Side-chain replacements in a minibinder against a Pseudonocardia DUF397 protein

The surface covered by the binder was a largely hydrophobic patch, formed by strands and a helix and bordered by loops carrying polar and charged side chains. It belonged to a DUF397 domain-containing protein from Pseudonocardia, and the sequence used may be just one domain of it. All structures and binding outcomes here were computed, and none came from an assay.

Target sequence: MDGAPTQWMGEFDMHHEDRNGLSAALLPGAVWRKSSFSGHQGNCVEVAELESGEVAVRNSRFPTGPALVFTPAEWTAFVGGVEQGEFPA

Starting binder, 89 residues: DNSFYAMLIKLFKVLLRMLKDPKVRKEIISLIKDLEKEAEKGGSIEKLESYIKKAGEIVKKDPNPEAKQMFELIKDLHLIFIDLIKKKQ

The predicted pose of the binder on its target:
Amino acid sequence: MDGAPTQWMGEFDMHHEDRNGLSAALLPGAVWRKSSFSGHQGNCVEVAELESGEVAVRNSRFPTGPALVFTPAEWTAFVGGVEQGEFPA
Amino acid sequence: DNSFYAMLIKLFKVLLRMLKDPKVRKEIISLIKDLEKEAEKGGSIEKLESYIKKAGEIVKKDPNPEAKQMFELIKDLHLIFIDLIKKKQ
Repeated sequence: MDGAPTQWMGEFDMHHEDRNGLSAALLPGAVWRKSSFSGHQGNCVEVAELESGEVAVRNSRFPTGPALVFTPAEWTAFVGGVEQGEFPA
Repeated sequence: DNSFYAMLIKLFKVLLRMLKDPKVRKEIISLIKDLEKEAEKGGSIEKLESYIKKAGEIVKKDPNPEAKQMFELIKDLHLIFIDLIKKKQ
């Protein structure tokens, strides 16, 4: 899979539908656990790795509420940004 | 590198899909466009937080409770990442 906007999927490949906003309860096989990052801001953010390799995020106060879903590339970029201090004061 | 701006743009687009009131949707579309322009300028963490505050006031007007839940998750995730960046400094 090559190409900047759809690096790991083909341009017309719709097998991995955008699941952002879908109820966290509808993400089968998700094992929700407290993220190591959420320990700094309280216990509200939980993370699950999906079978696709994607990372799902939910608010633990709304376990059936809408989830966020990140591709592995997106998640790696965001975590790397934190470690590199891309948002200094 | 604007990884946090890229992340927030993604998340506001997810939020947009959940909004039911056309006027609220138009306000969020405008906010996303402003955010995209600011990201091209390099972006600052102070301005990023102002966009999150504006989105919160806009989303309160929408009747969909799931959009409000999604906004709270977006805000919590942003705060966790910002706090982690500050601790590394």

The binder met the target mainly through helices 1 and 4. Helix 1 lay across the target's Leu68, Phe70 and Phe78, with salt bridges from binder Lys10 to target Glu74 and from binder Arg17 to target Asp18. Helix 4 ran from the target's Pro66 past Val57 and Asn59 to Phe37 and Val82. Every replacement below was made in the binder, on the running best, which at first was the starting sequence.

1. With I82N, the design was predicted to come out level with the running best. Position 82 sat in helix 4, and neither isoleucine nor asparagine made lasting contact with the target. Elsewhere, binder Ile45 came away from target Phe87 and binder Ile85 from target Val82, apparently at little cost. Ile82 stayed.

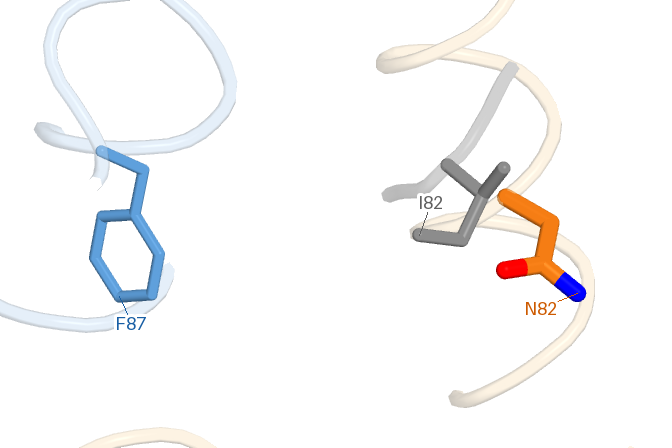
The I82N site near target Phe87, with the old side chain in gray, the new one in orange and target residues in blue. Only one of the repeated predictions is pictured each time, with dashes for its possible hydrogen bonds; only those that persist from model to model count as bonds in the text.

2. The modelled grip of the L11T variant on the target tightened. In helix 1, threonine rested against the target's Leu68 and Phe70, just as leucine had, while binder Phe81 gained contact with target Phe37. Threonine is shorter but still offers a methyl group for packing, so it may have let the helices settle more comfortably onto the target. L11T was carried forward.

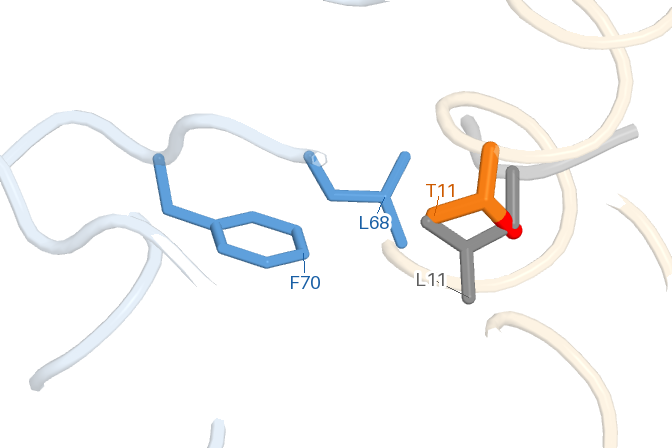
L11T beside the target's Leu68 and Phe70.

3. The binder with D1S was a stronger predicted hit than the running best. Asp1, at the binder's N-terminus, had placed a negative charge close to the target's Glu86, whereas neutral serine only brushed that residue. Relief of the repulsion was a plausible reason for the gain. In helix 4, binder Phe81 also picked up target Trp75, and binder Lys88 reached target Val82. D1S joined L11T in the running best.

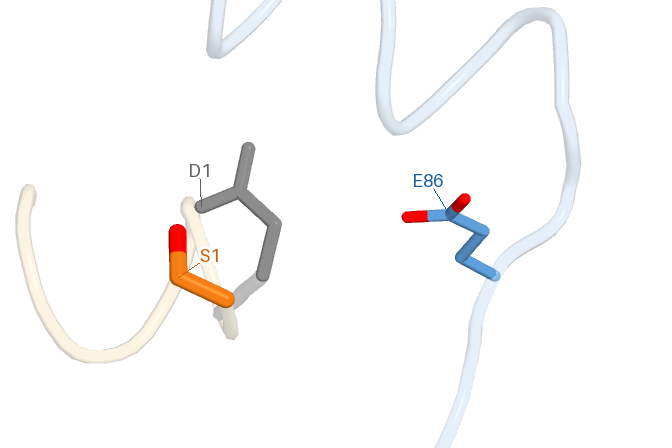
D1S beside the target's Glu86.

4. With L73W engineered in, the binder was expected to be a far looser partner. Leu73, in helix 4, had lain against the target's Val57, Arg58, Asn59, Ala67 and Leu68, and tryptophan kept all but Ala67. Other binder residues lost their hold too: Thr11 on target Phe70, Met18 on Pro66 and Gln69 on Phe62. This suggested that the indole was too bulky for the site and displaced both helices. Leu73 was retained.

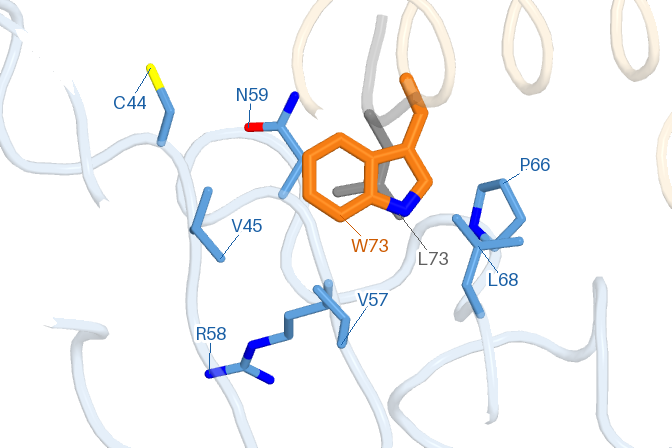
L73W among the target's Val57, Arg58, Asn59, Pro66 and Leu68.

5. G43S was predicted to finish even with the running best. Gly43 sat in a binder loop with no persistent target contact, and serine merely grazed the target's Phe87. A small polar side chain at this edge seemed to matter little, and it was not adopted.

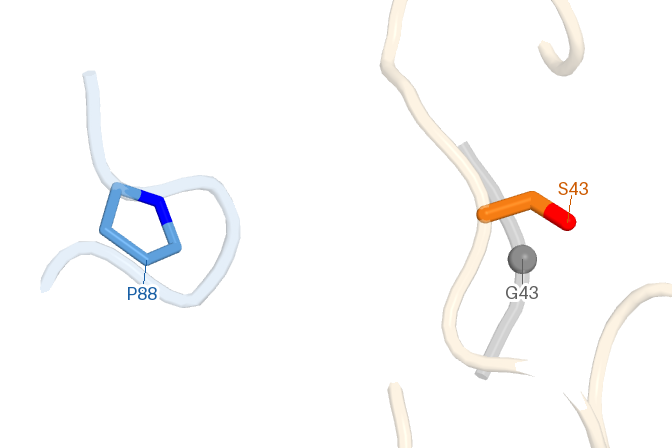
G43S with the target's Pro88.

6. With F4M and R17M together, the computed grip neither tightened nor loosened appreciably. In helix 1, Phe4 had covered the target's Gly81, Val82 and Phe87, but methionine found no stable contact. Arg17 had formed a salt bridge with target Asp18 and a hydrogen bond to the Asn20 backbone, while Met17 only skimmed Asn20. Binder Ser3 also lost its hydrogen bond to the target's Ala77 backbone, and binder Leu73 left target Ala67. The contacts did not explain why so much could go at no net cost. Neither replacement was kept.

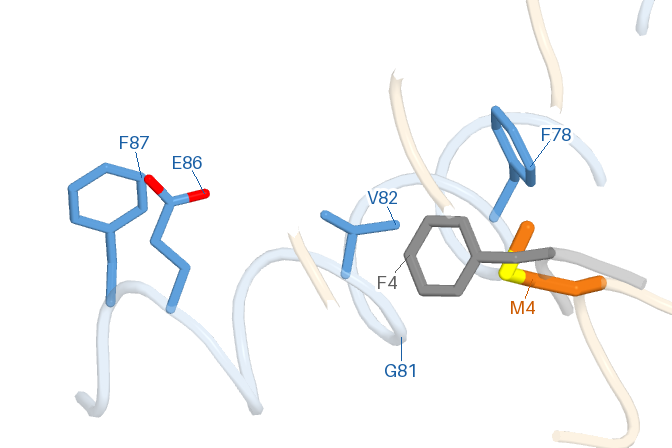
F4M near the target's Phe78, Gly81, Val82 and Phe87.

7. The binder with F4L and L84K was modelled as a comparable hit to the running best. Leu4 held on to target Val82 but gave up the phenylalanine's contacts with Gly81 and Phe87. In helix 4, Lys84 lay against target Phe37 as leucine had, presumably using the hydrocarbon part of its side chain. Binder Lys88 came away from target Val82 and Glu83. The separate effects of the two replacements could not be told apart, and the pair was set aside.

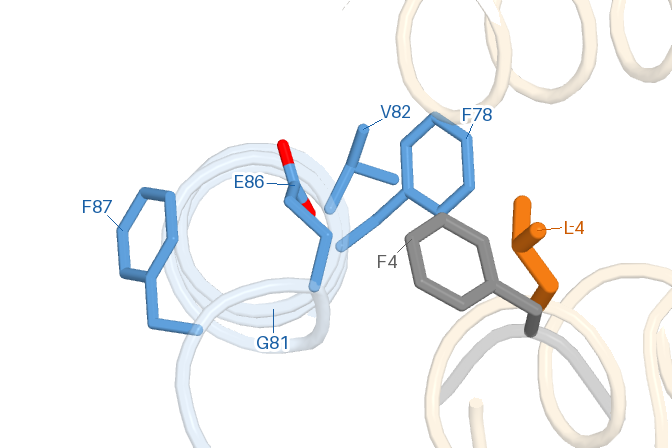
F4L near the target's Phe78, Gly81, Val82 and Phe87.

8. With I85Y built in, the binder was expected to be an essentially unchanged partner. Near the end of helix 4, Ile85 had touched the target's Val82 and Phe87, and the longer tyrosine reached Gly85 and Phe87 instead. Binder Leu77 gained target Trp75, and binder His78 gained target Phe78. This rim position seemed to have room for a ring, but the added contacts brought no clear benefit, so Ile85 remained.

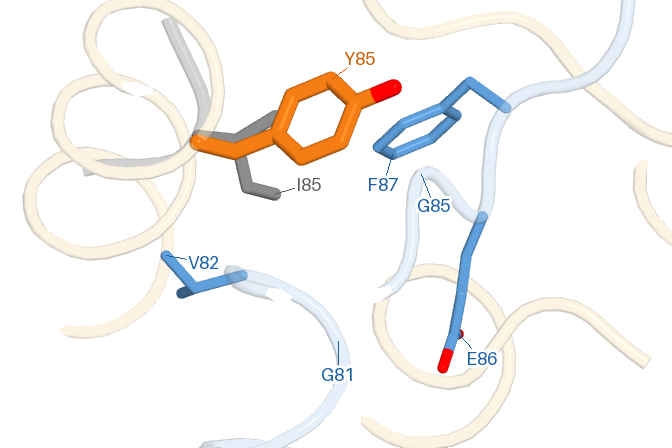
I85Y beside the target's Val82, Gly85 and Phe87.

9. Combining F4L and L73N was predicted to put the design ahead of the running best. Leu4 sat against target Phe78 and Val82, where phenylalanine had touched Gly81, Val82 and Phe87. Asn73 kept the leucine's packing with target Val57, Arg58, Asn59 and Leu68, dropped Ala67, and added hydrogen bonds to the backbone of Val57 and Pro66. Next to it, binder Glu72 gained a backbone hydrogen bond to target Asn59 and contact with Phe62, and binder Ile74 met target Leu68. Binder Ser3 lost its bond to target Ala77, and binder Lys88 left target Val82.

Asparagine is close to leucine in size, but its amide can pair with exposed backbone groups, which made it an attractive explanation. Neither replacement was tested alone, however, so the gain belonged to the pair. Both were carried forward.

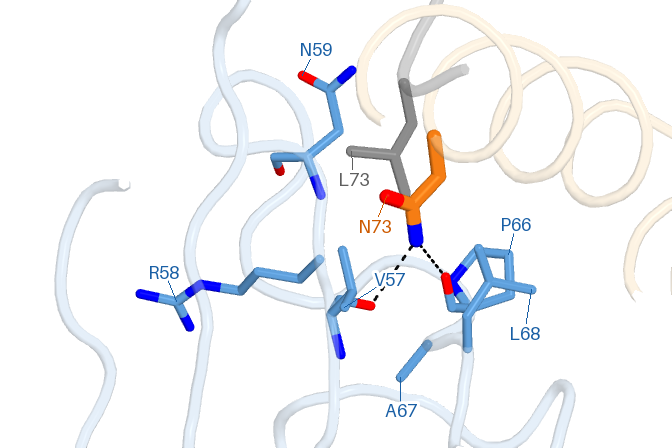
L73N among the target's Val57, Arg58, Asn59, Pro66, Ala67 and Leu68.

10. The computed grip of the T11L variant loosened sharply. The restored leucine touched the same target residues as threonine, Leu68 and Phe70, but binder Met7 lost target Phe70 and binder Asn73 no longer packed against target Val57. Together with design 2, this suggested that the longer side chain kept its neighbors from seating well. Thr11 stayed.

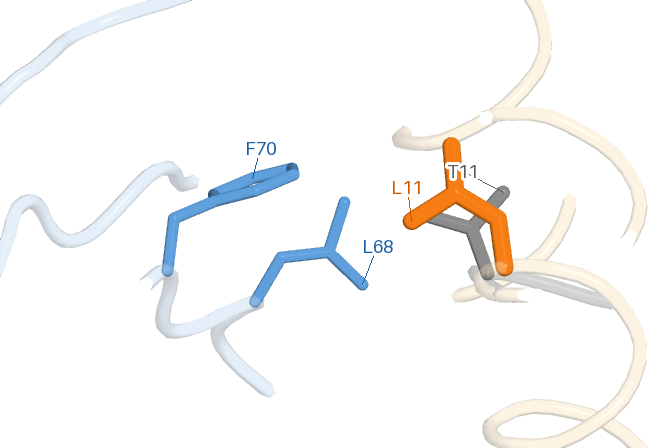
T11L beside the target's Leu68 and Phe70.

11. The binder with K75R was predicted to be about as good a hit as the running best. Lys75 in helix 4 had made no regular target contact, and arginine brought its positive charge near the target's Arg61. Binder Asn2 and Leu4 gained target Phe87, while binder Leu77 lost target Val45. Any repulsion was apparently mild or offset, and Lys75 was kept.

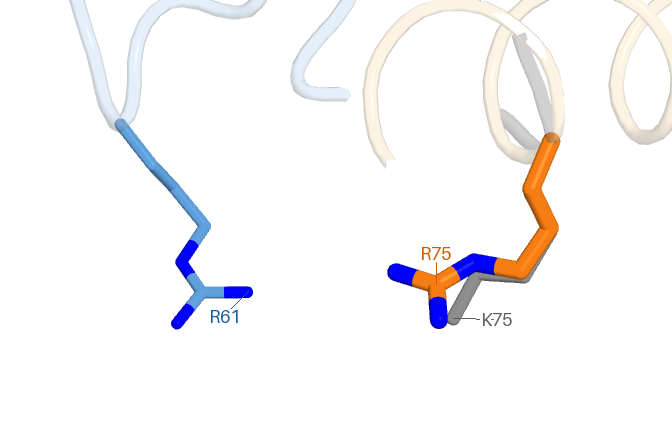
K75R near the target's Arg61.

12. With A6K introduced, the target was expected to find the binder much the same partner. Ala6 in helix 1 had not engaged the target, and lysine made only glancing contact with target Phe78. The position seemed to accept a long, charged side chain without profiting from it, so the running best did not change.

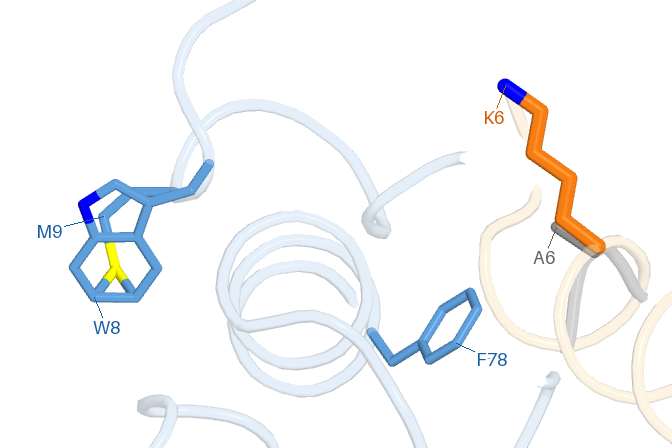
A6K with the target's Trp8, Met9 and Phe78.

13. A6K together with L35V was predicted to fall far behind the running best. Neither position 6 nor position 35, in helix 2, held a target contact before or after. Even so, binder Thr11 lost target Phe70, binder Arg17 lost its salt bridge to target Asp18, and binder Gln69 left target Pro66. Since A6K alone had been neutral, suspicion fell on L35V, by itself or in combination. Valine is shorter and less comfortable in a helix than leucine, and may have disturbed the binder's own packing. Both were discarded.

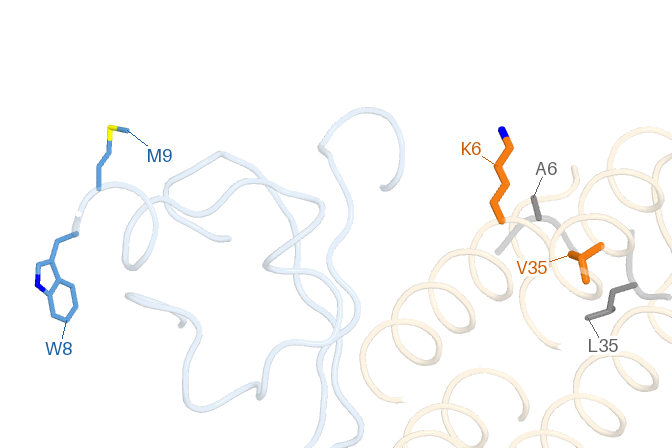
The A6K, L35V design, shown with the target's Trp8 and Met9.

14. The modelled grip of the N73H variant loosened. Histidine kept the packing with target Val57, Arg58, Asn59 and Leu68 and the hydrogen bond to the Val57 backbone, but lost the bond to Pro66. Binder Glu72 let go of target Asn59 and Phe62, and binder Ile74 of target Leu68. Far away, binder Ser1 gained packing and a hydrogen bond with target Glu86, which did not make up the difference. The ring probably fitted this site less well than a compact amide, and Asn73 was retained.

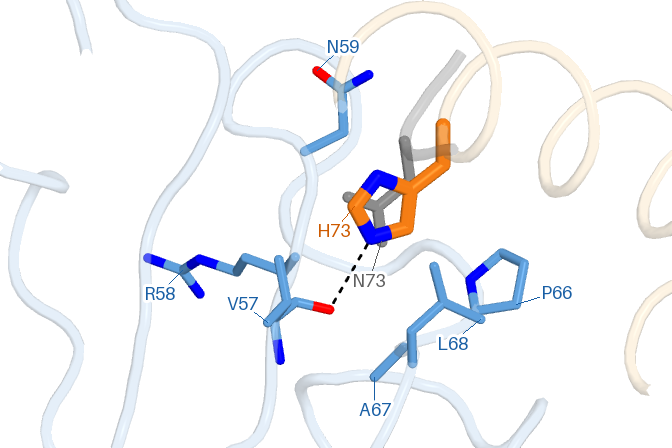
N73H among the target's Val57, Arg58, Asn59, Pro66, Ala67 and Leu68.

15. The binder with E66D was computed to be a similar hit to the running best. In helix 4, both glutamate and the shorter aspartate made only faint contact with the target's Pro66. The charge was conserved and there was little packing to lose, which fitted the outcome. Glu66 stayed.

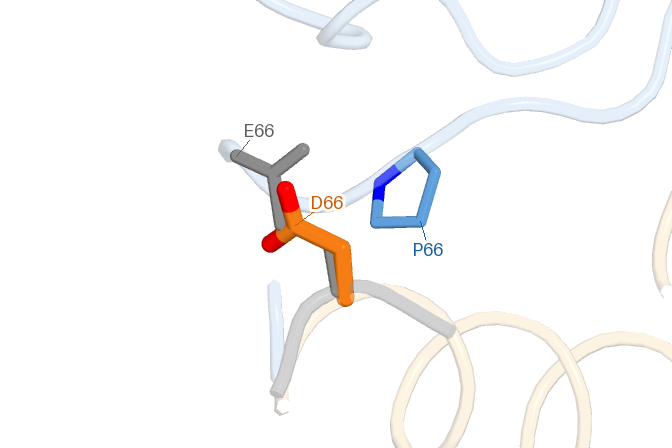
E66D beside the target's Pro66.

16. With I9F engineered in, the binder was expected to be a much looser partner. Neither side chain at this helix 1 position made sustained contact with the target, yet binder Arg17 lost its salt bridge to target Asp18. That loss was an incomplete explanation, since design 6 had given up the same bridge and stayed level. The larger ring may have shifted helix 1 within the binder. I9F was dropped.

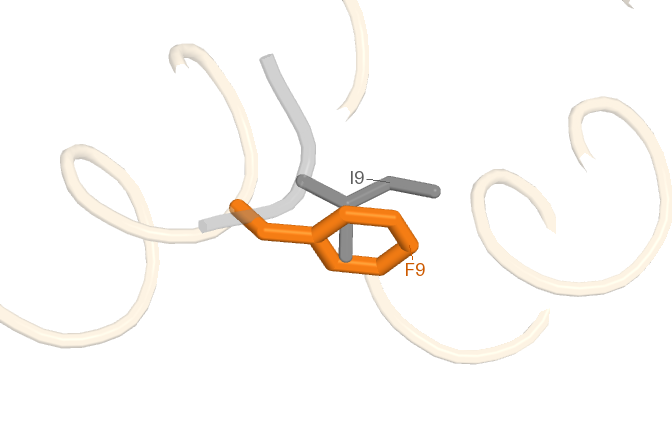
The I9F site, with no target residue close enough to be drawn.

17. M18Y was predicted to land well behind the running best. Met18 in helix 1 had rested on the target's Pro66. Tyrosine kept that contact, and also packed against target Gly21 and hydrogen-bonded to its backbone. Binder Lys88 gained a hydrogen bond to the target's Glu83 backbone, while binder Leu77 lost target Val45. The contacts alone did not account for so large a drop, though a rigid ring may have fitted between these loops less easily than flexible methionine. Met18 was kept.

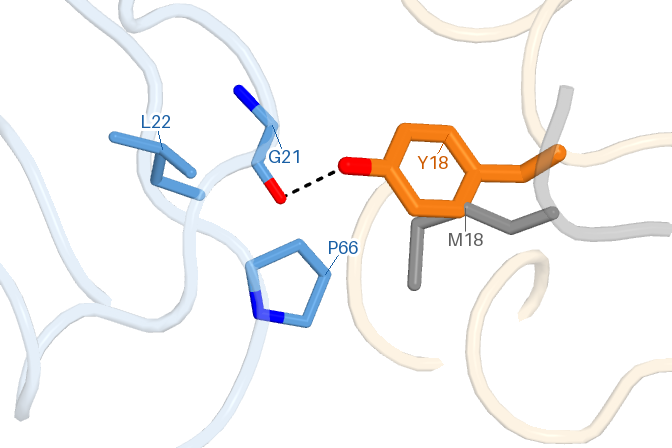
M18Y beside the target's Gly21, Leu22 and Pro66.

The best overall was design 9, which carried D1S, F4L, L11T and L73N. It was predicted to bind far better than the starting binder, and its interface was modelled with confidence.

Final binder: SNSLYAMLIKTFKVLLRMLKDPKVRKEIISLIKDLEKEAEKGGSIEKLESYIKKAGEIVKKDPNPEAKQMFENIKDLHLIFIDLIKKKQ

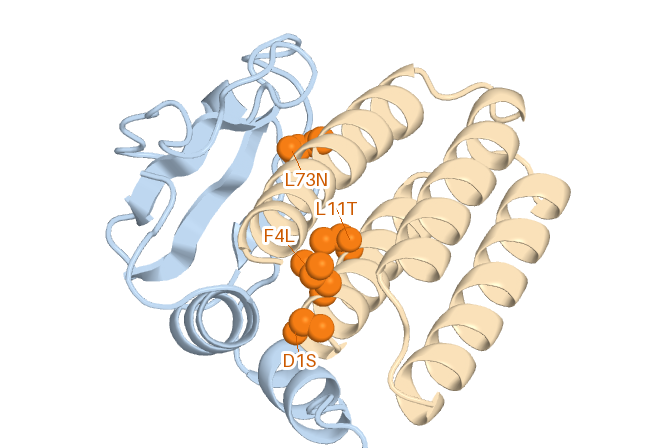
The final complex, with the target in pale blue, the binder in pale orange and the side chains that differ from the start as orange spheres.

The predictions favored a binder that covered the target's hydrophobic patch with closely fitting side chains. From helix 1, Leu4 and Met7 covered target Phe78, Val82 and Phe70, and Met18 met Pro66. Position 11, against target Leu68 and Phe70, did better with short threonine than with leucine. From helix 4, Met70, Ile74, Leu77, Ile80, Phe81, Leu84 and Ile85 supplied nonpolar surface from target Pro66 and Leu68 across to Val45, Phe37 and the helix bearing Trp75 and Val82, though many of these positions were never varied.

Among polar groups, the predictions favored a compact amide at binder position 73, adopted together with Leu4 and able to hydrogen-bond to the backbone of target Val57 and Pro66. They also favored neutral serine over aspartate at position 1, near target Glu86. Binder Lys10, Arg17 and Lys88 paired with target Glu74, Asp18 and Glu83 around the rim, although the need for those salt bridges was not established. The changes to avoid were rings at binder positions 73 and 18, leucine at 11, and replacements such as I9F and probably L35V, which were predicted to weaken binding without touching the target at all.